# Mutating a nanobody against a C_GCAxxG_C_C family protein

The target is a C_GCAxxG_C_C family protein from Candidatus Lokiarchaeota archaeon.

Target sequence: MSRIEEAVSYFKGNCNCAQSVLSSYSTQYGLDRDKALKISTGFGGGMARFGRTCGAVTGAYIVIGLKYGMGINNNVEAKEKTYQVIREFSERFQKSYGSVLCKELLGCDINTPEGKVYFDQNELFEKKCLQYVKNSAEILELLL

Starting nanobody, numbered sequentially rather than by an antibody scheme: EVQLVESGGGLVQAGGSLRLSCVASGINISSDLMAWYRQPPGNERDWVATILGDGTNYADSVKGRFTVSRDNAKNTLYLQMNSLEPEDTATYYCWDHISDIWGQGTLVTVSS

Predicted complex (target, then binder):
């Protein structure tokens, strides 16, 4: 099963967008699945349903950090590489959907009763969020 | 060499319809994420619609009026544009995610 298929499968289960993307890649970079799920929980719904950056995007940022990030060695080159890859990721996702912001991507505010009803009635989980998770993983396969 | 070539643009009256085509050569787009963008005169390029697998996504301004689809046998992406409004006037571009290339664009002009 590809990392893309794993991310999609996790999202269809009990994971939010960020958990799905991060936990599909995290173990190969030394972060166990339970910790990956915990770290990424708060990024669902565009950061705790605030409708900010999509969880599929922030989950990928964490993956990029696990691979390229500056650790305790204070390696400035690693920091700049991480920023570069994150900018490339973000540009690709933006090109795919016109935004990286969850509220804009969904066209509703899922932190309101009205927005939640709209989300459910229009099946946005299956018709939009699943595609964002898949595309995020596809971009990671191109950049990692 | 990889190319995307748009066609089907033209002049149409408000309320009318057009179908845009984007023919790919040098790549197989059958499973690719593909998008349509448009650039109104004097403005930035705006996202219109995306297709990936069976999933489609649309900008709010075109939802219900535009339909993106794909014909794998012809290696072609389509944008069916119905109930056209003068605000839809723009040069329309297709974009392929895998190759990160754009077509040359096709001009759509909607007159009132």
């Amino acid at each position: 099963m590809s990392r893309i298929e794993e991310a999609v499968s996790y999202f269809k289960g009990n994971c939010n967008c960020a958990q799905s993307v991060l936990s599909s890649y995290s173990t190969q970079y030394g972060l166990d699945r339970d910790k990956a799920l915990k770290i990424s929980t708060g990024f669902g719904g565009g950061m705790a349903r605030f409708g900010r950056t999509c969880g599929a995007v922030t989950g990928a940022y964490i993956v990029i950090g696990l691979k390229y990030g500056m650790g305790i060695n204070n390696n400035v080159e690693a920091k700049e590489k991480t920023y570069q890859v994150i900018r490339e990721f973000s540009e690709r996702f933006q090109k795919s959907y016109g935004s990286v912001l969850c509220k804009e991507l969904l066209g509703c505010d899922i932190n309101t009763p009205e927005g939640k009803v709209y989300f459910d009635q229009n099946e946005l989980f299956e018709k939009k969020c699943l595609q964002y998770v898949k595309n995020s993983a596809e971009i990671l396969e191109l950049l990692l | 060499e990889v190319q995307l070539v748009e066609s089907g643009g033209g002049l149409v009256q408000a309320g009318g319809s057009l179908r845009l085509s984007c023919v790919a050569s040098g790549i197989n787009i059958s499973s690719d994420l593909m998008a349509w963008y448009r650039q109104p005169p004097g403005n930035e390029r705006d996202w219109v619609a995306t297709i990936l697998g069976d999933g489609t996504n649309y900008a709010d301004s075109v939802k219900g009026r535009f339909t993106v689809s794909r014909d794998n046998a012809k290696n072609t992406l389509y944008l069916q544009m119905n109930s056209l409004e003068p605000e839809d006037t723009a040069t329309y571009y297709c974009w392929d995610h895998i190759s990160d290339i754009w077509g040359q664009g096709t001009l759509v002009t909607v007159s009132s």

Every structure and every effect on binding here is a computational prediction, not a measurement.

## The CDRs around target R92 and Y97

Would H97I, in the binder's CDR3, count as an affinity-maturing mutation? No, it is predicted to erode affinity. Binder H97 rests against target R92 and I139, and its backbone hydrogen-bonds to R92. With isoleucine, the nanobody cannot be placed reliably, suggesting that a branched hydrocarbon is a poor substitute for the flat, polar ring. The starting design remains the reference, the best design so far.

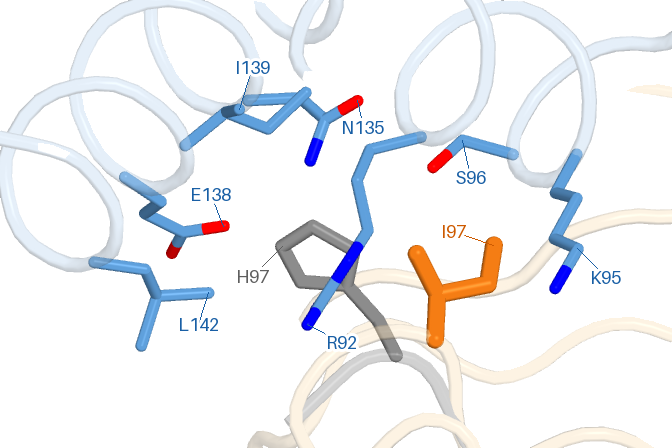
H97I overlaid on the reference pose near target R92, N135 and I139, with the old side chain gray, the new one orange and target residues blue. Only one of the repeated predictions is pictured each time, with dashes for its possible hydrogen bonds; the discussion ignores those that don't recur across predictions.

Does N57F, in CDR2, bring stronger binding than the reference? No, predicted binding weakens. Binder N57 lies against target Y97 and hydrogen-bonds to target Y132, whereas the mutant has no dependable binding pose. A rigid aromatic ring may be too bulky beside those tyrosines.

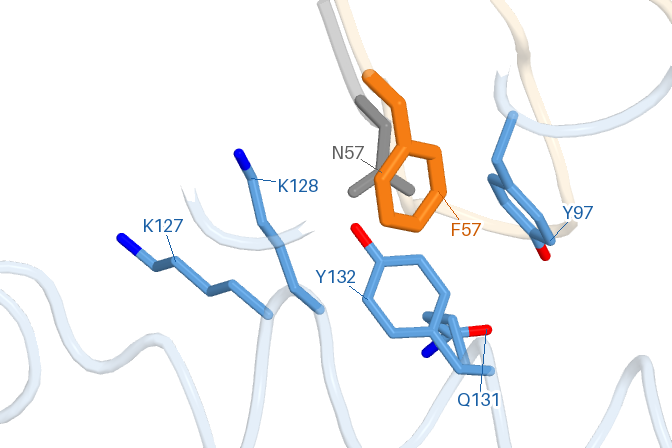
N57F beside target Y97, K128, Q131 and Y132.

Is T50I, also in CDR2, predicted to improve on the reference? No, it is a step backward. Binder T50 touches target Y97 and hydrogen-bonds to the backbone of target S96. Isoleucine is larger and lacks the hydroxyl for that bond, and either difference could explain why its docking is uncertain.

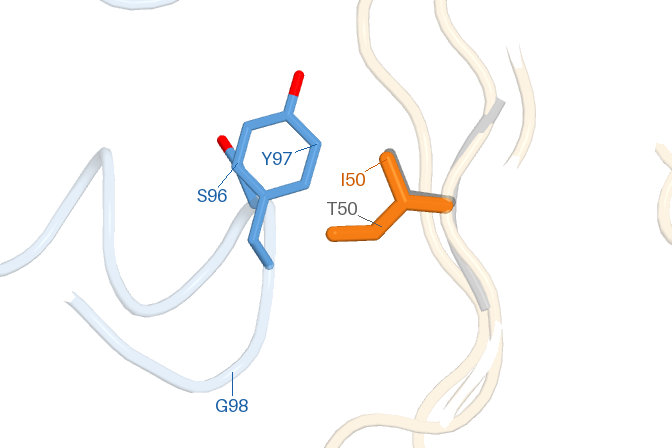
T50I overlaid on the reference pose, with target S96, Y97 and G98.

Where does the CDR2 mutation L52F belong: stronger binder, weaker binder or no change? Stronger binder, by prediction. Leucine only grazes the target, while phenylalanine settles against target Q131, K134 and N135, probably because the broader ring reaches this helix more fully. Binder N57 also gains a hydrogen bond to the backbone of target L105, and binder K63 is no longer near the like charge of target K128. L52F joins the reference.

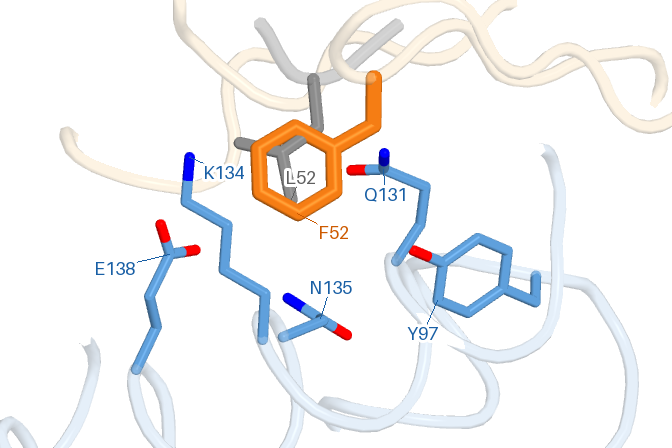
L52F with target Y97, Q131, K134, N135 and E138.

## The loop edges and CDR3

Is the D32N variant, altered in CDR1, the better binder? No, it is predicted to be comparable. Neither side chain keeps a lasting contact with the target, so the charge here seems unimportant. Binder N57 loses its bond to target L105 and binder H97 its contact with target I139, at no apparent cost. The reference keeps D32.

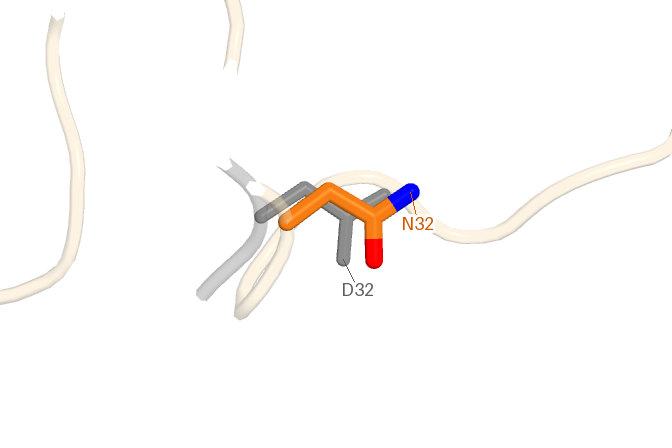
D32N, with no target residue close enough to draw.

Would H97G mature affinity? No, predicted affinity falls sharply. In the current reference, binder H97 hydrogen-bonds to target N135 as well as meeting target R92 and I139. Glycine removes the side chain and may loosen CDR3, and no convincing complex emerges. Together with H97I, this suggests that the histidine's shape and polarity both matter.

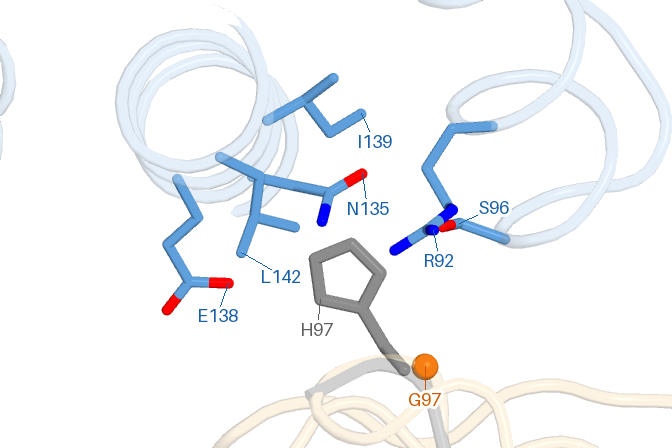
H97G overlaid on the reference pose, near target R92, N135 and I139.

Does G55S, in CDR2, strengthen binding? No, computed binding roughly matches the reference. Glycine just brushes target K127, while serine hydrogen-bonds to that residue's backbone and touches target Q131. Binder N57 meanwhile loses its bond to target L105. The new contacts bring no clear net gain, so G55 stays.

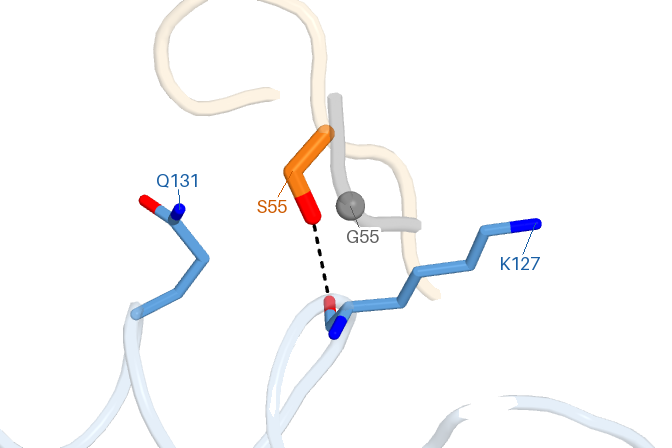
G55S beside target K127 and Q131.

Is D54H, next door in CDR2, expected to be an improvement? No, it is a predicted setback. Aspartate makes only glancing contact with target Q131, and histidine holds none consistently. The contacts do not explain the result, though a negative charge may be useful near target K127, K128 and K134.

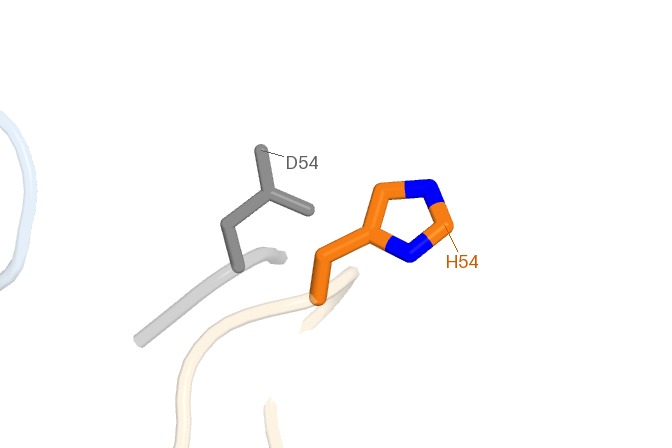
D54H, with no target residue near enough to show.

Does S99R, in CDR3, make a stronger binder, a weaker one or no difference? No real difference is predicted. Neither serine nor the long, positive arginine engages the target steadily, and binder H97 again gives up target I139 without evident penalty. The reference keeps S99.

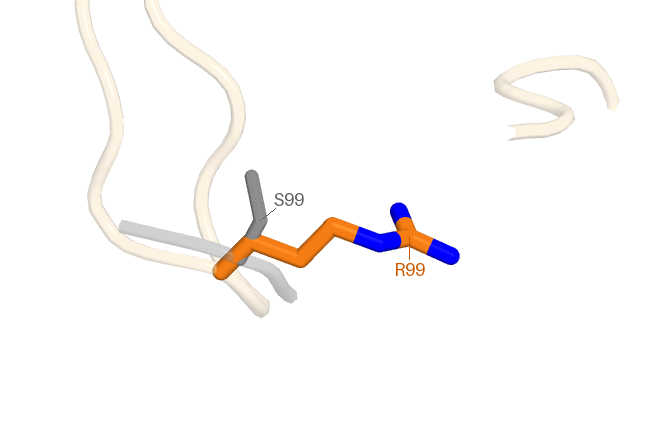
S99R, with no target residue within drawing range.

Is the D54Q variant the better binder? No, it is predicted to be worse. Glutamine skims target K127 and Q131, much as aspartate skims Q131, so direct contacts again say little. Both replacements at binder position 54 remove the negative charge, which supports an electrostatic role without proving it.

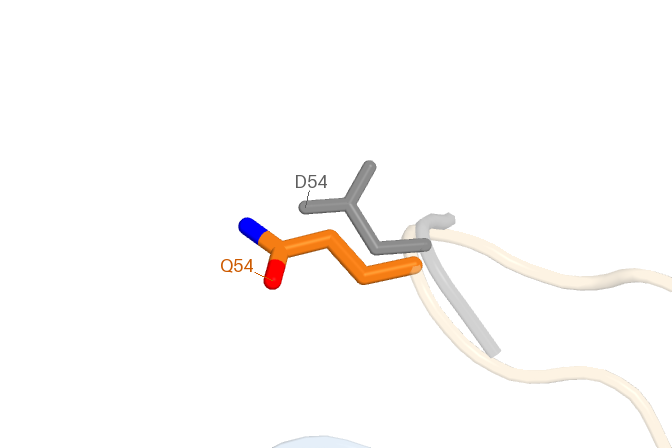
D54Q, shown without target residues because none is close enough.

## The patch around target S96 and Y97

Would L33P, in CDR1, be an affinity-maturing mutation? No, it severely erodes predicted affinity. Binder L33 nestles against target S96, Y97 and N135, but the proline variant finds no trustworthy pose. Proline has less reach, lacks a backbone NH and restricts the chain, so it may disturb both the packing and the loop's shape.

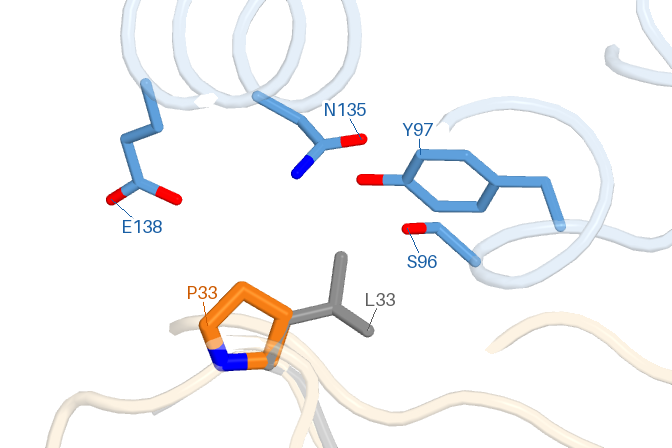
L33P overlaid on the reference pose, with target S96, Y97, N135 and E138.

Does N57I bring stronger binding than the reference? Yes, stronger binding is predicted. Isoleucine gives up asparagine's hydrogen bonds to target L105 and Y132, keeps the contact with target Y97, and packs against target K128 and Y132. A compact hydrophobic side chain plausibly suits these tyrosine rings and the lysine's hydrocarbon stem.

Elsewhere, binder framework residue Y37 gains a hydrogen bond to the backbone of target Q94. Binder L33 and F52 both lose contact with target N135, and F52 also leaves target K134. The reference now carries L52F and N57I.

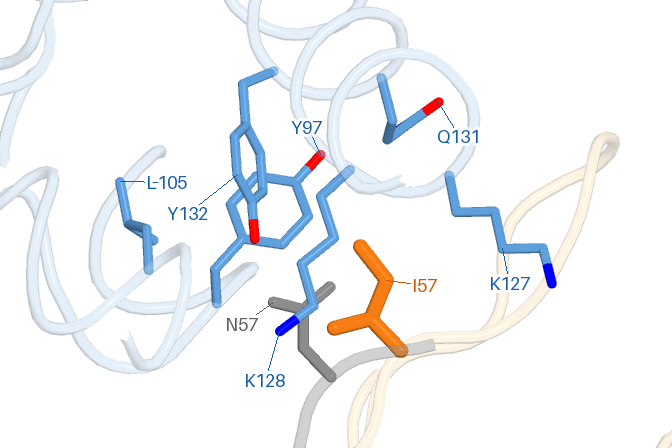
N57I among target Y97, L105, K128, Q131 and Y132.

## CDR3 opposite target R92 and K95

Is D100Q predicted to improve on the reference? No, it is a large step backward. Binder D100 lies against target R92 and forms salt bridges with both R92 and K95. Neutral glutamine cannot reproduce that charge pairing, which is the likely reason the mutant has no well-defined placement. D100 stays.

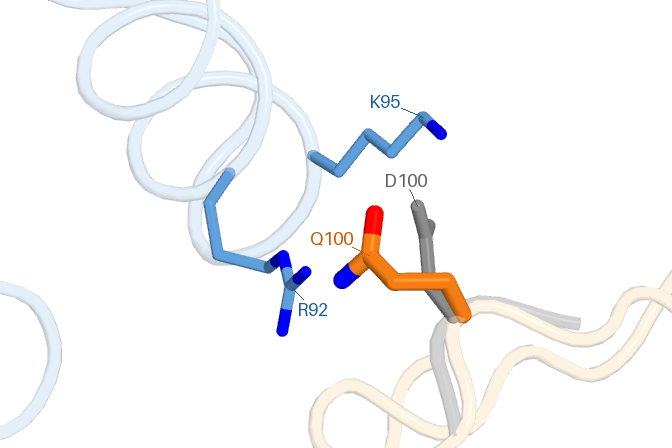
D100Q overlaid on the reference pose, with target R92 and K95.

## CDR2 along the helix bearing target Q131

Which bin fits F52S: stronger binder, weaker binder or no change? Stronger binder, as modelled. Phenylalanine by now packs only against target Q131, and serine hydrogen-bonds to that residue instead. Binder D54 gains packing and a backbone hydrogen bond with Q131, and binder I57 now touches it too.

The small side chain may let the loop draw closer. Both favorable mutations at position 52 engage target Q131, so that engagement may matter more than size. F52S is carried forward alongside N57I.

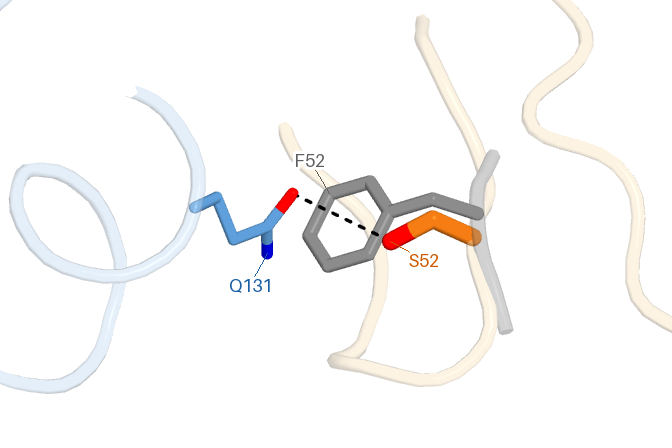
F52S beside target Q131.

Is the G55Y variant the better binder here? No, it is predicted to be worse. Where glycine hardly reaches target Q131, tyrosine presses against target K127 and Q131 and hydrogen-bonds to the K127 backbone. Binder I98 also gains a backbone hydrogen bond to target R92. However, binder L33 and T50 lose their packing on target Y97, and binder S52 loses its bond to Q131. The ring seems to win its contacts by shifting the nanobody away from more valuable ones.

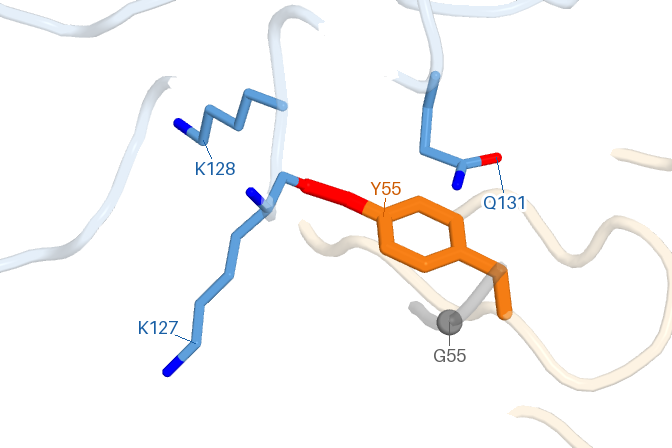
G55Y with target K127, K128 and Q131.

Would I57W mature affinity? No, modelled affinity drops steeply. Tryptophan touches target Y97, K128, Q131 and Y132, as isoleucine does, and adds a hydrogen bond to Y132. Yet binder D54 loses its hold on target Q131, and binder Y37 its bond to target Q94. As with N57F, an aromatic side chain may be too large to let the rest of the interface seat well.

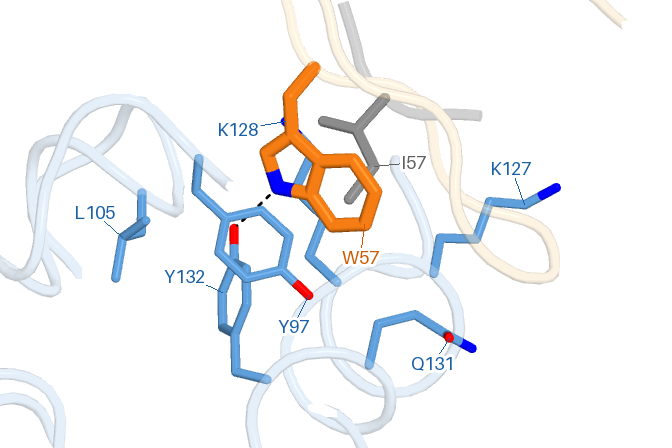
I57W among target Y97, L105, K128, Q131 and Y132.

## The whole interface

The best design overall is the reference produced by F52S. It differs from the starting nanobody by L52S and N57I and is predicted to bind far better.

Final sequence: EVQLVESGGGLVQAGGSLRLSCVASGINISSDLMAWYRQPPGNERDWVATISGDGTIYADSVKGRFTVSRDNAKNTLYLQMNSLEPEDTATYYCWDHISDIWGQGTLVTVSS

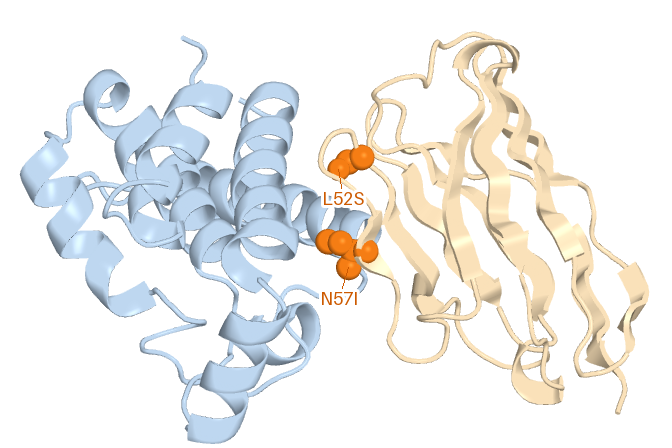
The final complex, with the target pale blue, the binder pale orange and the side chains that differ from the start as orange spheres.

The predictions favor a binder that spans two target helices, one bearing R92 to Y97 and the other K127 to N135. Opposite target R92 and K95, they favor an acidic side chain at binder position 100, along with histidine at binder position 97 to link target R92 and N135. Around target S96 and Y97, they favor binder leucine at 33 and a small hydroxyl-bearing threonine at 50. Binder Y37, W47, W95 and W102 add aromatic packing along this stretch, though no step tests them.

In the binder's CDR2, the preferred combination is a compact hydrophobic residue at 57, a small hydrogen-bonding partner for target Q131 at 52, a small residue at 55, and aspartate at 54, which forms a salt bridge with target K134 in the final model. The predictions argue against aromatics at binder positions 55 and 57, proline at 33, isoleucine at 50, isoleucine or glycine at 97, and removing the charge at 54 or 100. They also give little reason to add a local contact if it displaces others across the interface.